A binder for this site on an HNH endonuclease faced a mixed chemical problem: charged and polar groups lay beside greasy side chains, across both loops and helices. Covering such a surface sheds water, and any polar group buried in the process needs a new partner.

Target sequence: MKLTKIQRAELKQKFGGHCAYCGELLGDKWHADHLIAVVRDIETGKPSKPENDVIENLVPTCTACNHNKRSMSLEAWRDLLAHYRDVQVIRDCSQVRHLVRFGLVKFIQEPIVFYFEKMGIPEAILEAERHG

Starting binder, a 78-residue miniprotein: DEDEDEDEEDEEIRKEFKKELKKVVAAYKKKHKAKETQEYIQDIANGALSMRIDSGMSFPEAAEIYFDIQEKRLKRNQ

Here is the predicted structure of the unmutated complex.
Amino acid sequence: MKLTKIQRAELKQKFGGHCAYCGELLGDKWHADHLIAVVRDIETGKPSKPENDVIENLVPTCTACNHNKRSMSLEAWRDLLAHYRDVQVIRDCSQVRHLVRFGLVKFIQEPIVFYFEKMGIPEAILEAERHG
Amino acid sequence: DEDEDEDEEDEEIRKEFKKELKKVVAAYKKKHKAKETQEYIQDIANGALSMRIDSGMSFPEAAEIYFDIQEKRLKRNQ
């Protein structure tokens, strides 16, 4: 979906100018992301759930979140982030292991909650999820 | 498919990435009874790419790790 300049400016402000996922304040470079993924055939690129390609299903995101999430579902992305926290960073990064050993870093073991989930989802987004 | 906003100069990189994804998906379908939905395949491929980018491991290695992550989630939901 291609947004007009007016639509894009409105989207940026959807969560008060914050990234929908991590909650950082958005700068000049940010991305529109589908909250519920538009599934595409990897070989043809044709959408299999084109009904999700609507403005109500878009959220504003920072570059870091957009690049890491890509076109994953939210639950698959939660699983990725939990794996980083629970397994990979501790296994692969000795600096992190030292900081944890000295009590300078402690991982929060609560479920991963995105910023838009903390702030409540606008009614239009909830309706799009029901119809999708 | 927010990538429409990013640029045209990445077209060659996107072609190479799509080629890698096709290889991983084909190998996955061959090794598993590939009745899995397009959503599941898309999650595996994109999660593996993100893990490869974040960790610097090879794409086949990242795909195998992410496949295990997703299999555990699917088993919990069954």

Every structure and outcome here was predicted by computation rather than measured.

Within the binder, changing aspartate 1 to asparagine, asparagine 46 to arginine and glycine 47 to threonine greatly decreased predicted affinity. Asn46 had rested against target Arg70, and Gly47 had grazed target Met72 and Leu80. No reliable pose emerged, so charge repulsion and crowding were only plausible explanations.

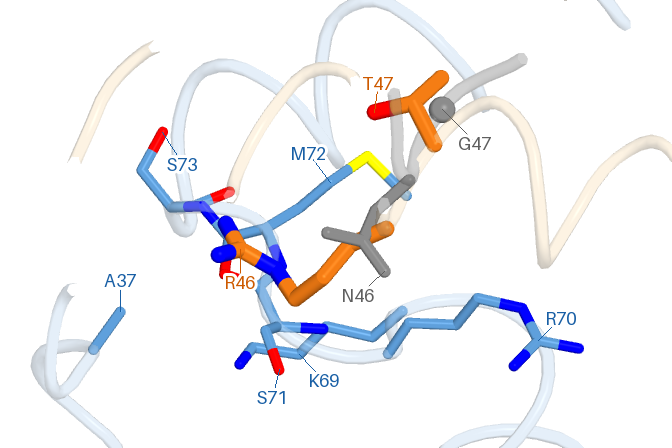
Asparagine 46 to arginine and glycine 47 to threonine, overlaid on the earlier pose near target Arg70 and Met72, with old side chains gray, new ones orange and target residues blue. The close-ups each come from a single predicted structure, whose polar contacts are dashed; some don't hold up in repeat predictions, and the text doesn't count them.

With glutamate 6 to methionine and methionine 51 to proline, modelled binding was far weaker, and the pose uncertain. Glu6 had hydrogen-bonded to target His67, while Met51 lay against target Leu80 and Tyr84. Proline may have disrupted the binder's third helix, which supplied most of the interface.

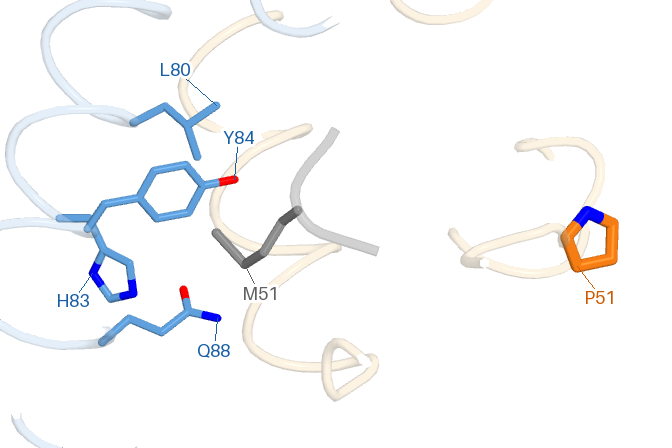
Methionine 51 to proline, overlaid on the earlier pose near target Leu80 and Tyr84.

When glutamate 6 and aspartate 43 each changed to glutamine, predicted affinity fell sharply. Asp43 had hydrogen-bonded to both backbone and side chain of target Ser73. A longer, neutral residue might have missed that geometry, though no dependable complex showed it.

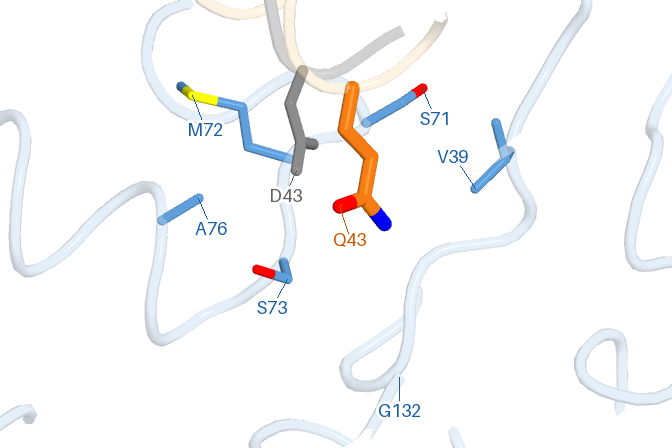
Aspartate 43 to glutamine, near target Ser73 and Ala76.

Valine 25 to methionine with aspartate 54 to methionine was judged highly detrimental in the prediction, leaving the placement unresolved. Val25 had no lasting target contact, but Asp54 had hydrogen-bonded to target Asn68 and Tyr84, a role methionine would fill poorly.

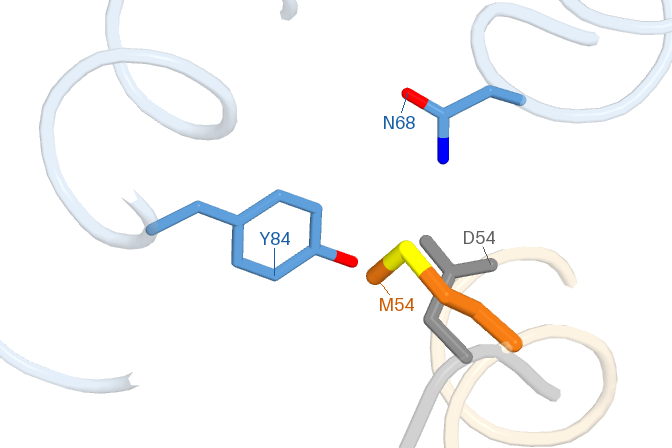
Aspartate 54 to methionine, overlaid on the earlier pose near target Asn68 and Tyr84.

For glutamate 4 to leucine, aspartate 54 to proline and arginine 73 to tyrosine, the computed call was much worse. The changes removed Asp54's hydrogen-bonding group and the charge behind Arg73's salt bridge to target Asp79. Either loss, or proline's strain on the helix, could explain why no convincing pose formed.

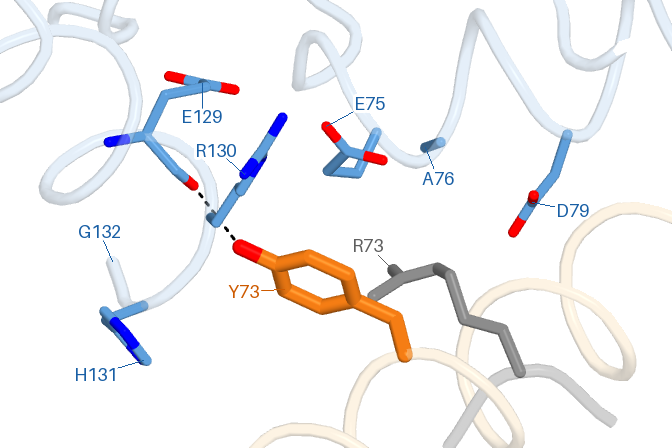
Arginine 73 to tyrosine, near target Glu75 and Asp79.

Changing methionine 51 to phenylalanine and arginine 73 to glutamate severely undermined the modelled interaction, and no clear pose remained. Glutamate probably faced repulsion from target Asp79, while a rigid ring may have fitted target Leu80 and Tyr84 less well than flexible methionine.

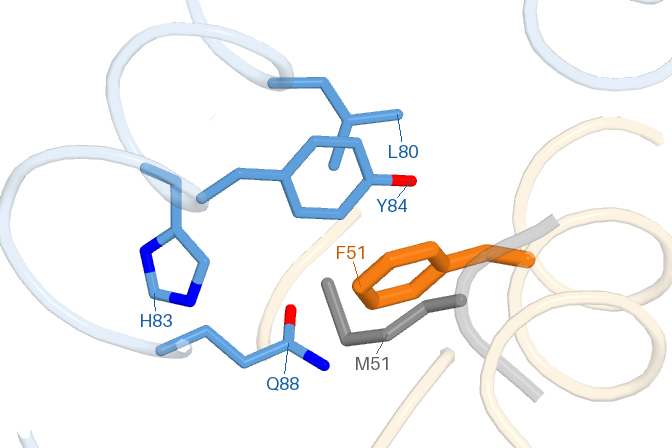
Methionine 51 to phenylalanine, near target Leu80 and Tyr84.

Asparagine 46 to leucine with isoleucine 65 to histidine greatly lowered predicted affinity. The original residues had leaned on target Arg70 and His83, respectively. Both changes altered shape and polarity, and without a trustworthy pose their effects could not be separated.

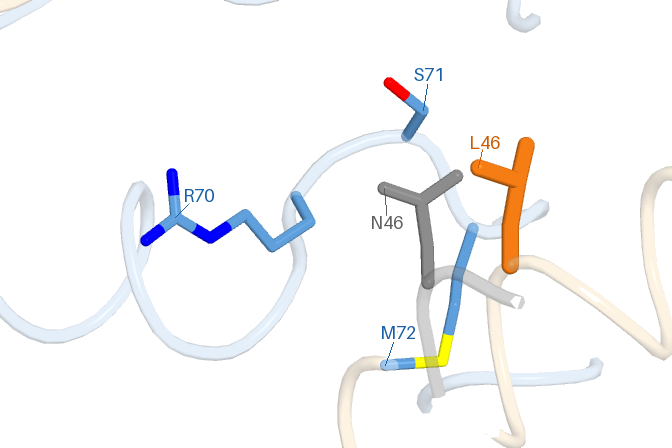
Asparagine 46 to leucine, near target Arg70 and Ser71.

In the variant with glutamine 38 to lysine, glutamine 42 to asparagine and serine 55 to alanine, expected binding was weaker and the pose doubtful. Gln38 had hydrogen-bonded to target Asp41, Gln42 to the backbone of target Arg40 and Ser71, and Ser55 to target Gln88. Alanine could not keep that last bond, but no change was isolated.

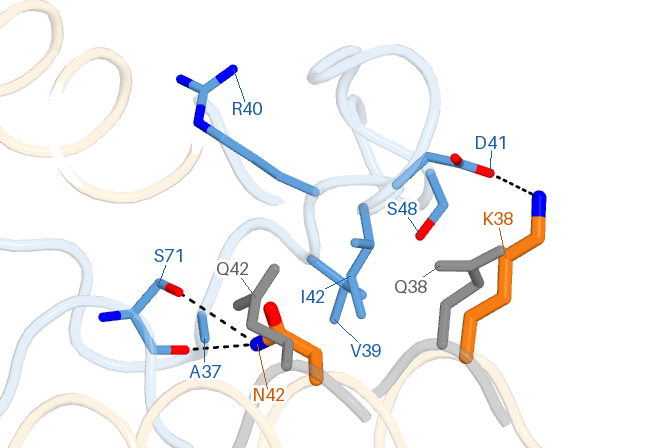
Glutamine 42 to asparagine and glutamine 38 to lysine, near target Arg40, Asp41 and Ser71.

After isoleucine 41 to phenylalanine, leucine 49 to phenylalanine and aspartate 54 to asparagine, computed affinity dropped steeply. Ile41 had brushed target Ile42, and Leu49 had lain along target Arg70. No firm pose resulted; the rings may have been too bulky, or position 54 may have needed its charge.

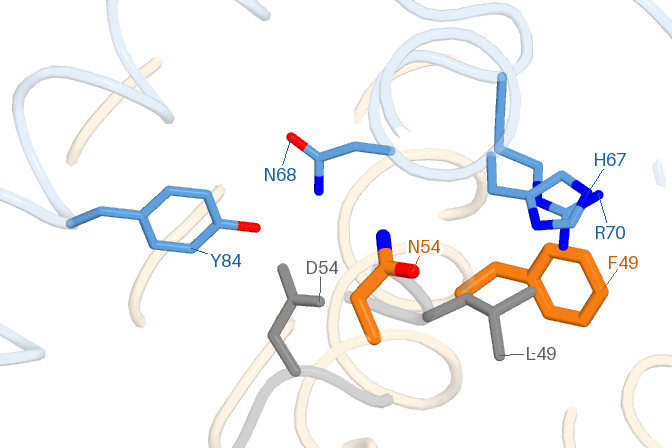
Aspartate 54 to asparagine and leucine 49 to phenylalanine, near target Asn68, Arg70 and Tyr84.

Glutamine 42 to valine with aspartate 54 to tryptophan was predicted to be detrimental, with no credible placement. Valine's side chain could not hydrogen-bond to the target backbone, and tryptophan was an unlikely substitute for a small carboxylate between target Asn68 and Tyr84.

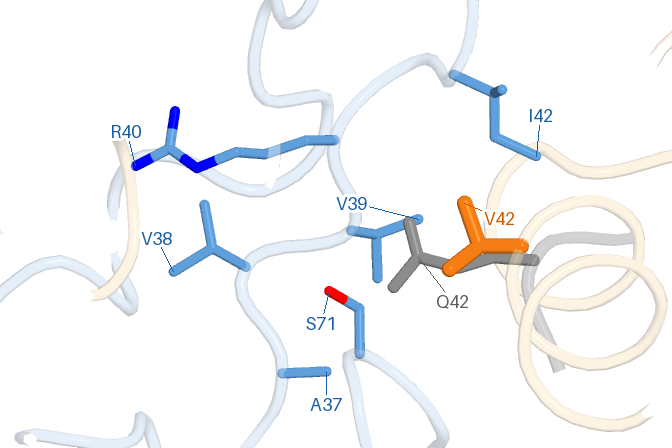
Glutamine 42 to valine, near target Arg40 and Ser71.

For glutamate 4 to glutamine and isoleucine 69 to threonine, the modelled result was worse and the arrangement uncertain. Glu4 had made no stable contact, whereas Ile69, in the fourth helix, had pressed against target Asp79 and His83. Smaller, more polar threonine presumably covered them less well.

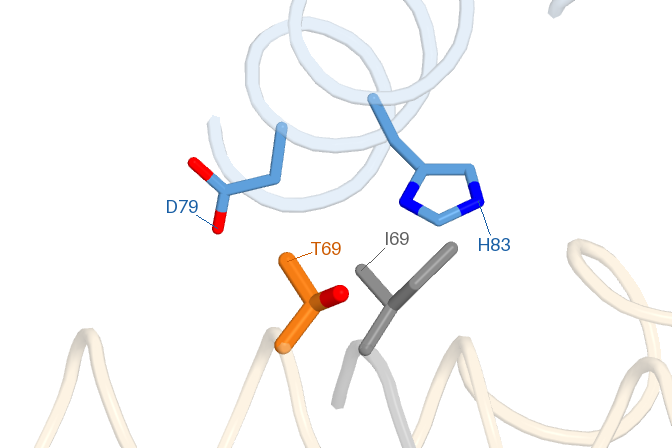
Isoleucine 69 to threonine, near target Asp79 and His83.

Leucine 49 to glutamate and methionine 51 to phenylalanine weakened the predicted interaction. Glutamate might have paired with target Arg70, but no reliable pose supported this. Losing leucine's nonpolar contact with that arginine, or adding the ring at 51, may have cost more.

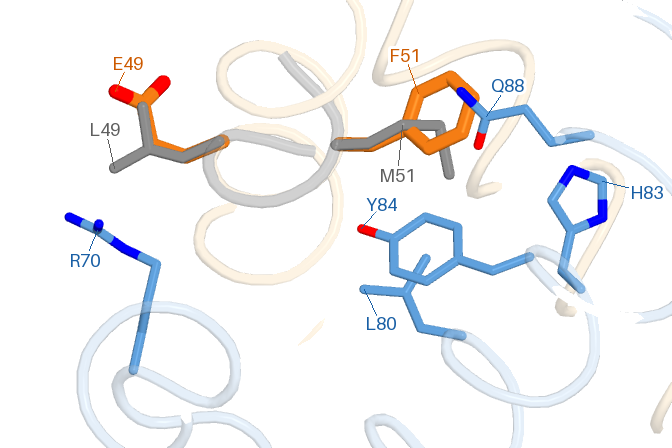
Methionine 51 to phenylalanine and leucine 49 to glutamate, near target Arg70, Leu80 and Tyr84.

Changing glutamate 2 to arginine and arginine 73 to leucine greatly reduced computed affinity and left the pose unsettled. Glu2 had no regular target partner, so suspicion fell on the missing salt bridge to target Asp79, which tyrosine and glutamate had also been unable to supply.

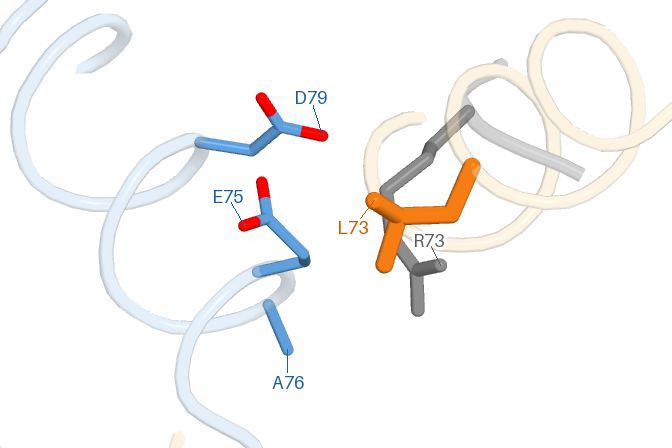
Arginine 73 to leucine, near target Asp79.

With aspartate 1 to asparagine and aspartate 5 to glutamate, predicted binding was about as strong as in the best design so far, still the starting sequence. Neither position held a lasting target contact before or after. This suggested that the first variant had suffered from its changes at 46 or 47.

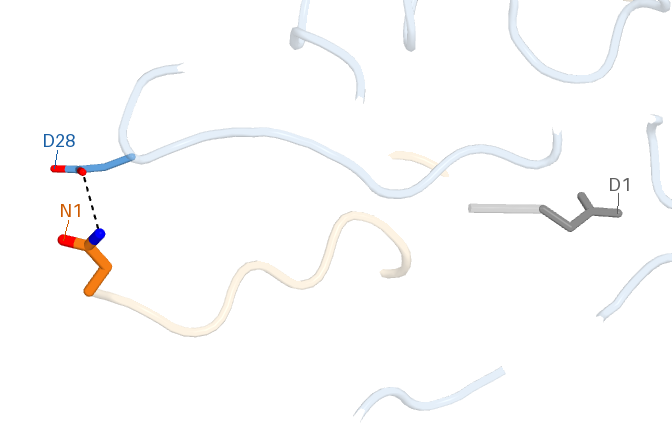
Aspartate 1 to asparagine, with the old binder overlaid on the new pose near target Asp28.

Through arginine 14 to methionine and glutamate 39 to glutamine, modelled affinity rose, and both changes were kept. Position 14 stayed clear of the target. Gln39 gave up the salt bridge to target Lys49, retained contact with target Val39 and reached target Ser73. A neutral amide may have suited that spot, although Met14 could have contributed indirectly.

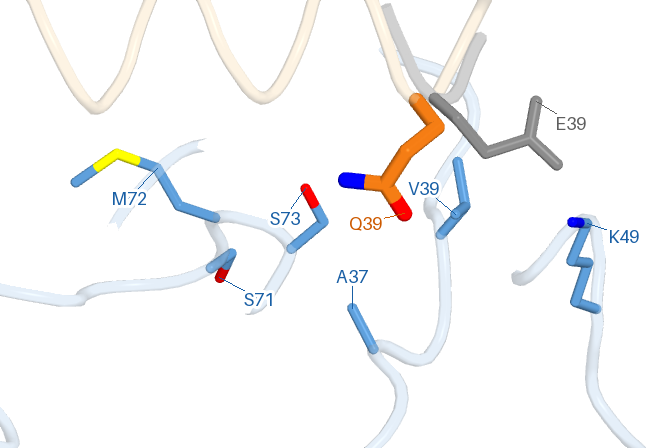
Glutamate 39 to glutamine, near target Val39, Lys49 and Ser73.

Tyrosine 66 to phenylalanine was predicted to be beneficial and was carried forward. Tyr66 had hydrogen-bonded to the backbone of target Ala76 while touching that residue and target Leu80. Phe66 lost the bond, kept the packing and added target Met72. This lone change suggested that the nonpolar patch valued a snug ring above a hydroxyl.

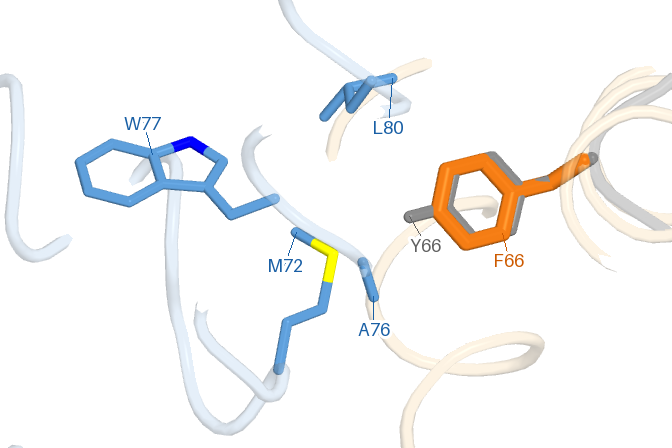
Tyrosine 66 to phenylalanine, near target Met72, Ala76 and Leu80.

For aspartate 3 to glycine, glutamine 42 to asparagine and isoleucine 53 to aspartate, the computed call was better, making this the best design so far. Position 3 lost only glancing contacts. Asn42 let go of target Arg40 but hydrogen-bonded to both backbone and side chain of target Ser71. Where Ile53 had scarcely reached target Arg70, Asp53 formed a salt bridge and also hydrogen-bonded to target His67.

Nearby, binder Asn46 and Ser50 gained hydrogen bonds to target Ser71 and Arg70, respectively. This richer polar network apparently outweighed binder Arg52 approaching the like-charged Arg70, and binder Leu21 leaving target Ile42. Asn42 had earlier appeared in a weaker variant, so its value may have depended on the accompanying changes.

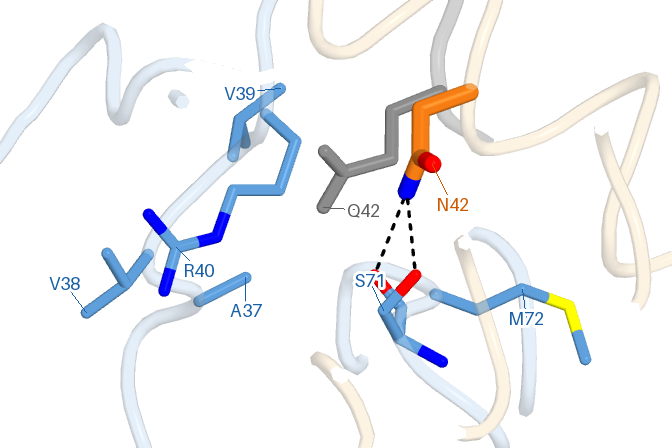
Glutamine 42 to asparagine, near target Arg40 and Ser71.

Glutamate 11 to aspartate and lysine 29 to valine reinforced the predicted interaction and were retained. Neither position steadily touched the target before or after. Elsewhere, binder Lys35 gained packing on target Lys49 and a salt bridge to target Glu51, while binder Gln39 left target Val39. The contacts did not reveal how the changes caused this shift.

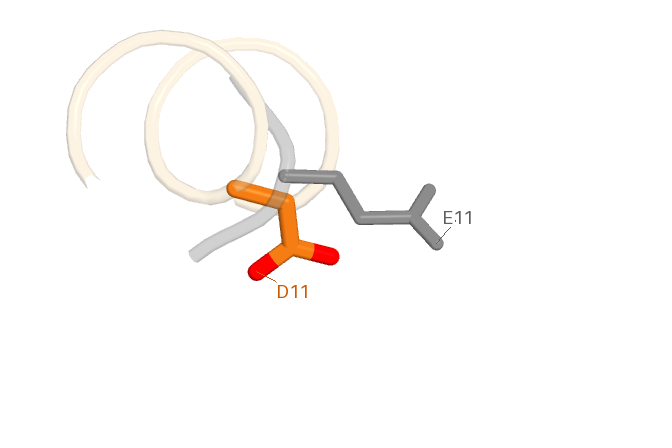
Glutamate 11 to aspartate, with the old binder overlaid on the new pose and no target residue close enough to draw.

That variant was the best overall, with a confidently modelled interface and far better predicted binding than the start.

Final binder: DEGEDEDEEDDEIMKEFKKELKKVVAAYVKKHKAKETQQYINDIANGALSMRDDSGMSFPEAAEIFFDIQEKRLKRNQ

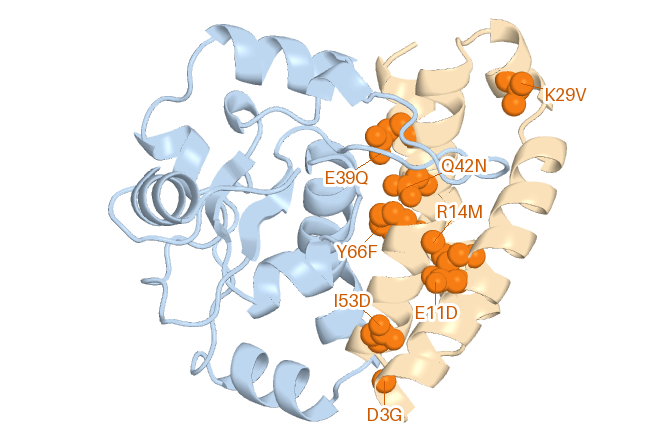
The whole final complex, with the target pale blue, the binder pale orange and side chains that differ from the start as orange spheres.

The predictions favored a largely polar third helix along the target's loops: short hydrogen-bonding residues at binder positions 42, 43, 46 and 50 for target Asn68, Arg70, Ser71 and Ser73, and aspartate at 54 for target Asn68 and Tyr84. They favored opposite charges in binder Lys35, Asp53 and Arg73, facing target Glu51, Arg70 and Asp79. Nonpolar packing came from binder Leu49 on target Arg70, Met51 on target Leu80 and Tyr84, Ile69 on target His83, and Phe66 on target Met72, Ala76 and Leu80.

The predictions disfavored variants that put proline in the third helix, added rings at 49 or 51, replaced Asp54 or removed the positive charge at 73. Because those changes always came with others, these were cautions rather than isolated effects. The clearest single preference was for an aromatic ring without a hydroxyl at binder position 66.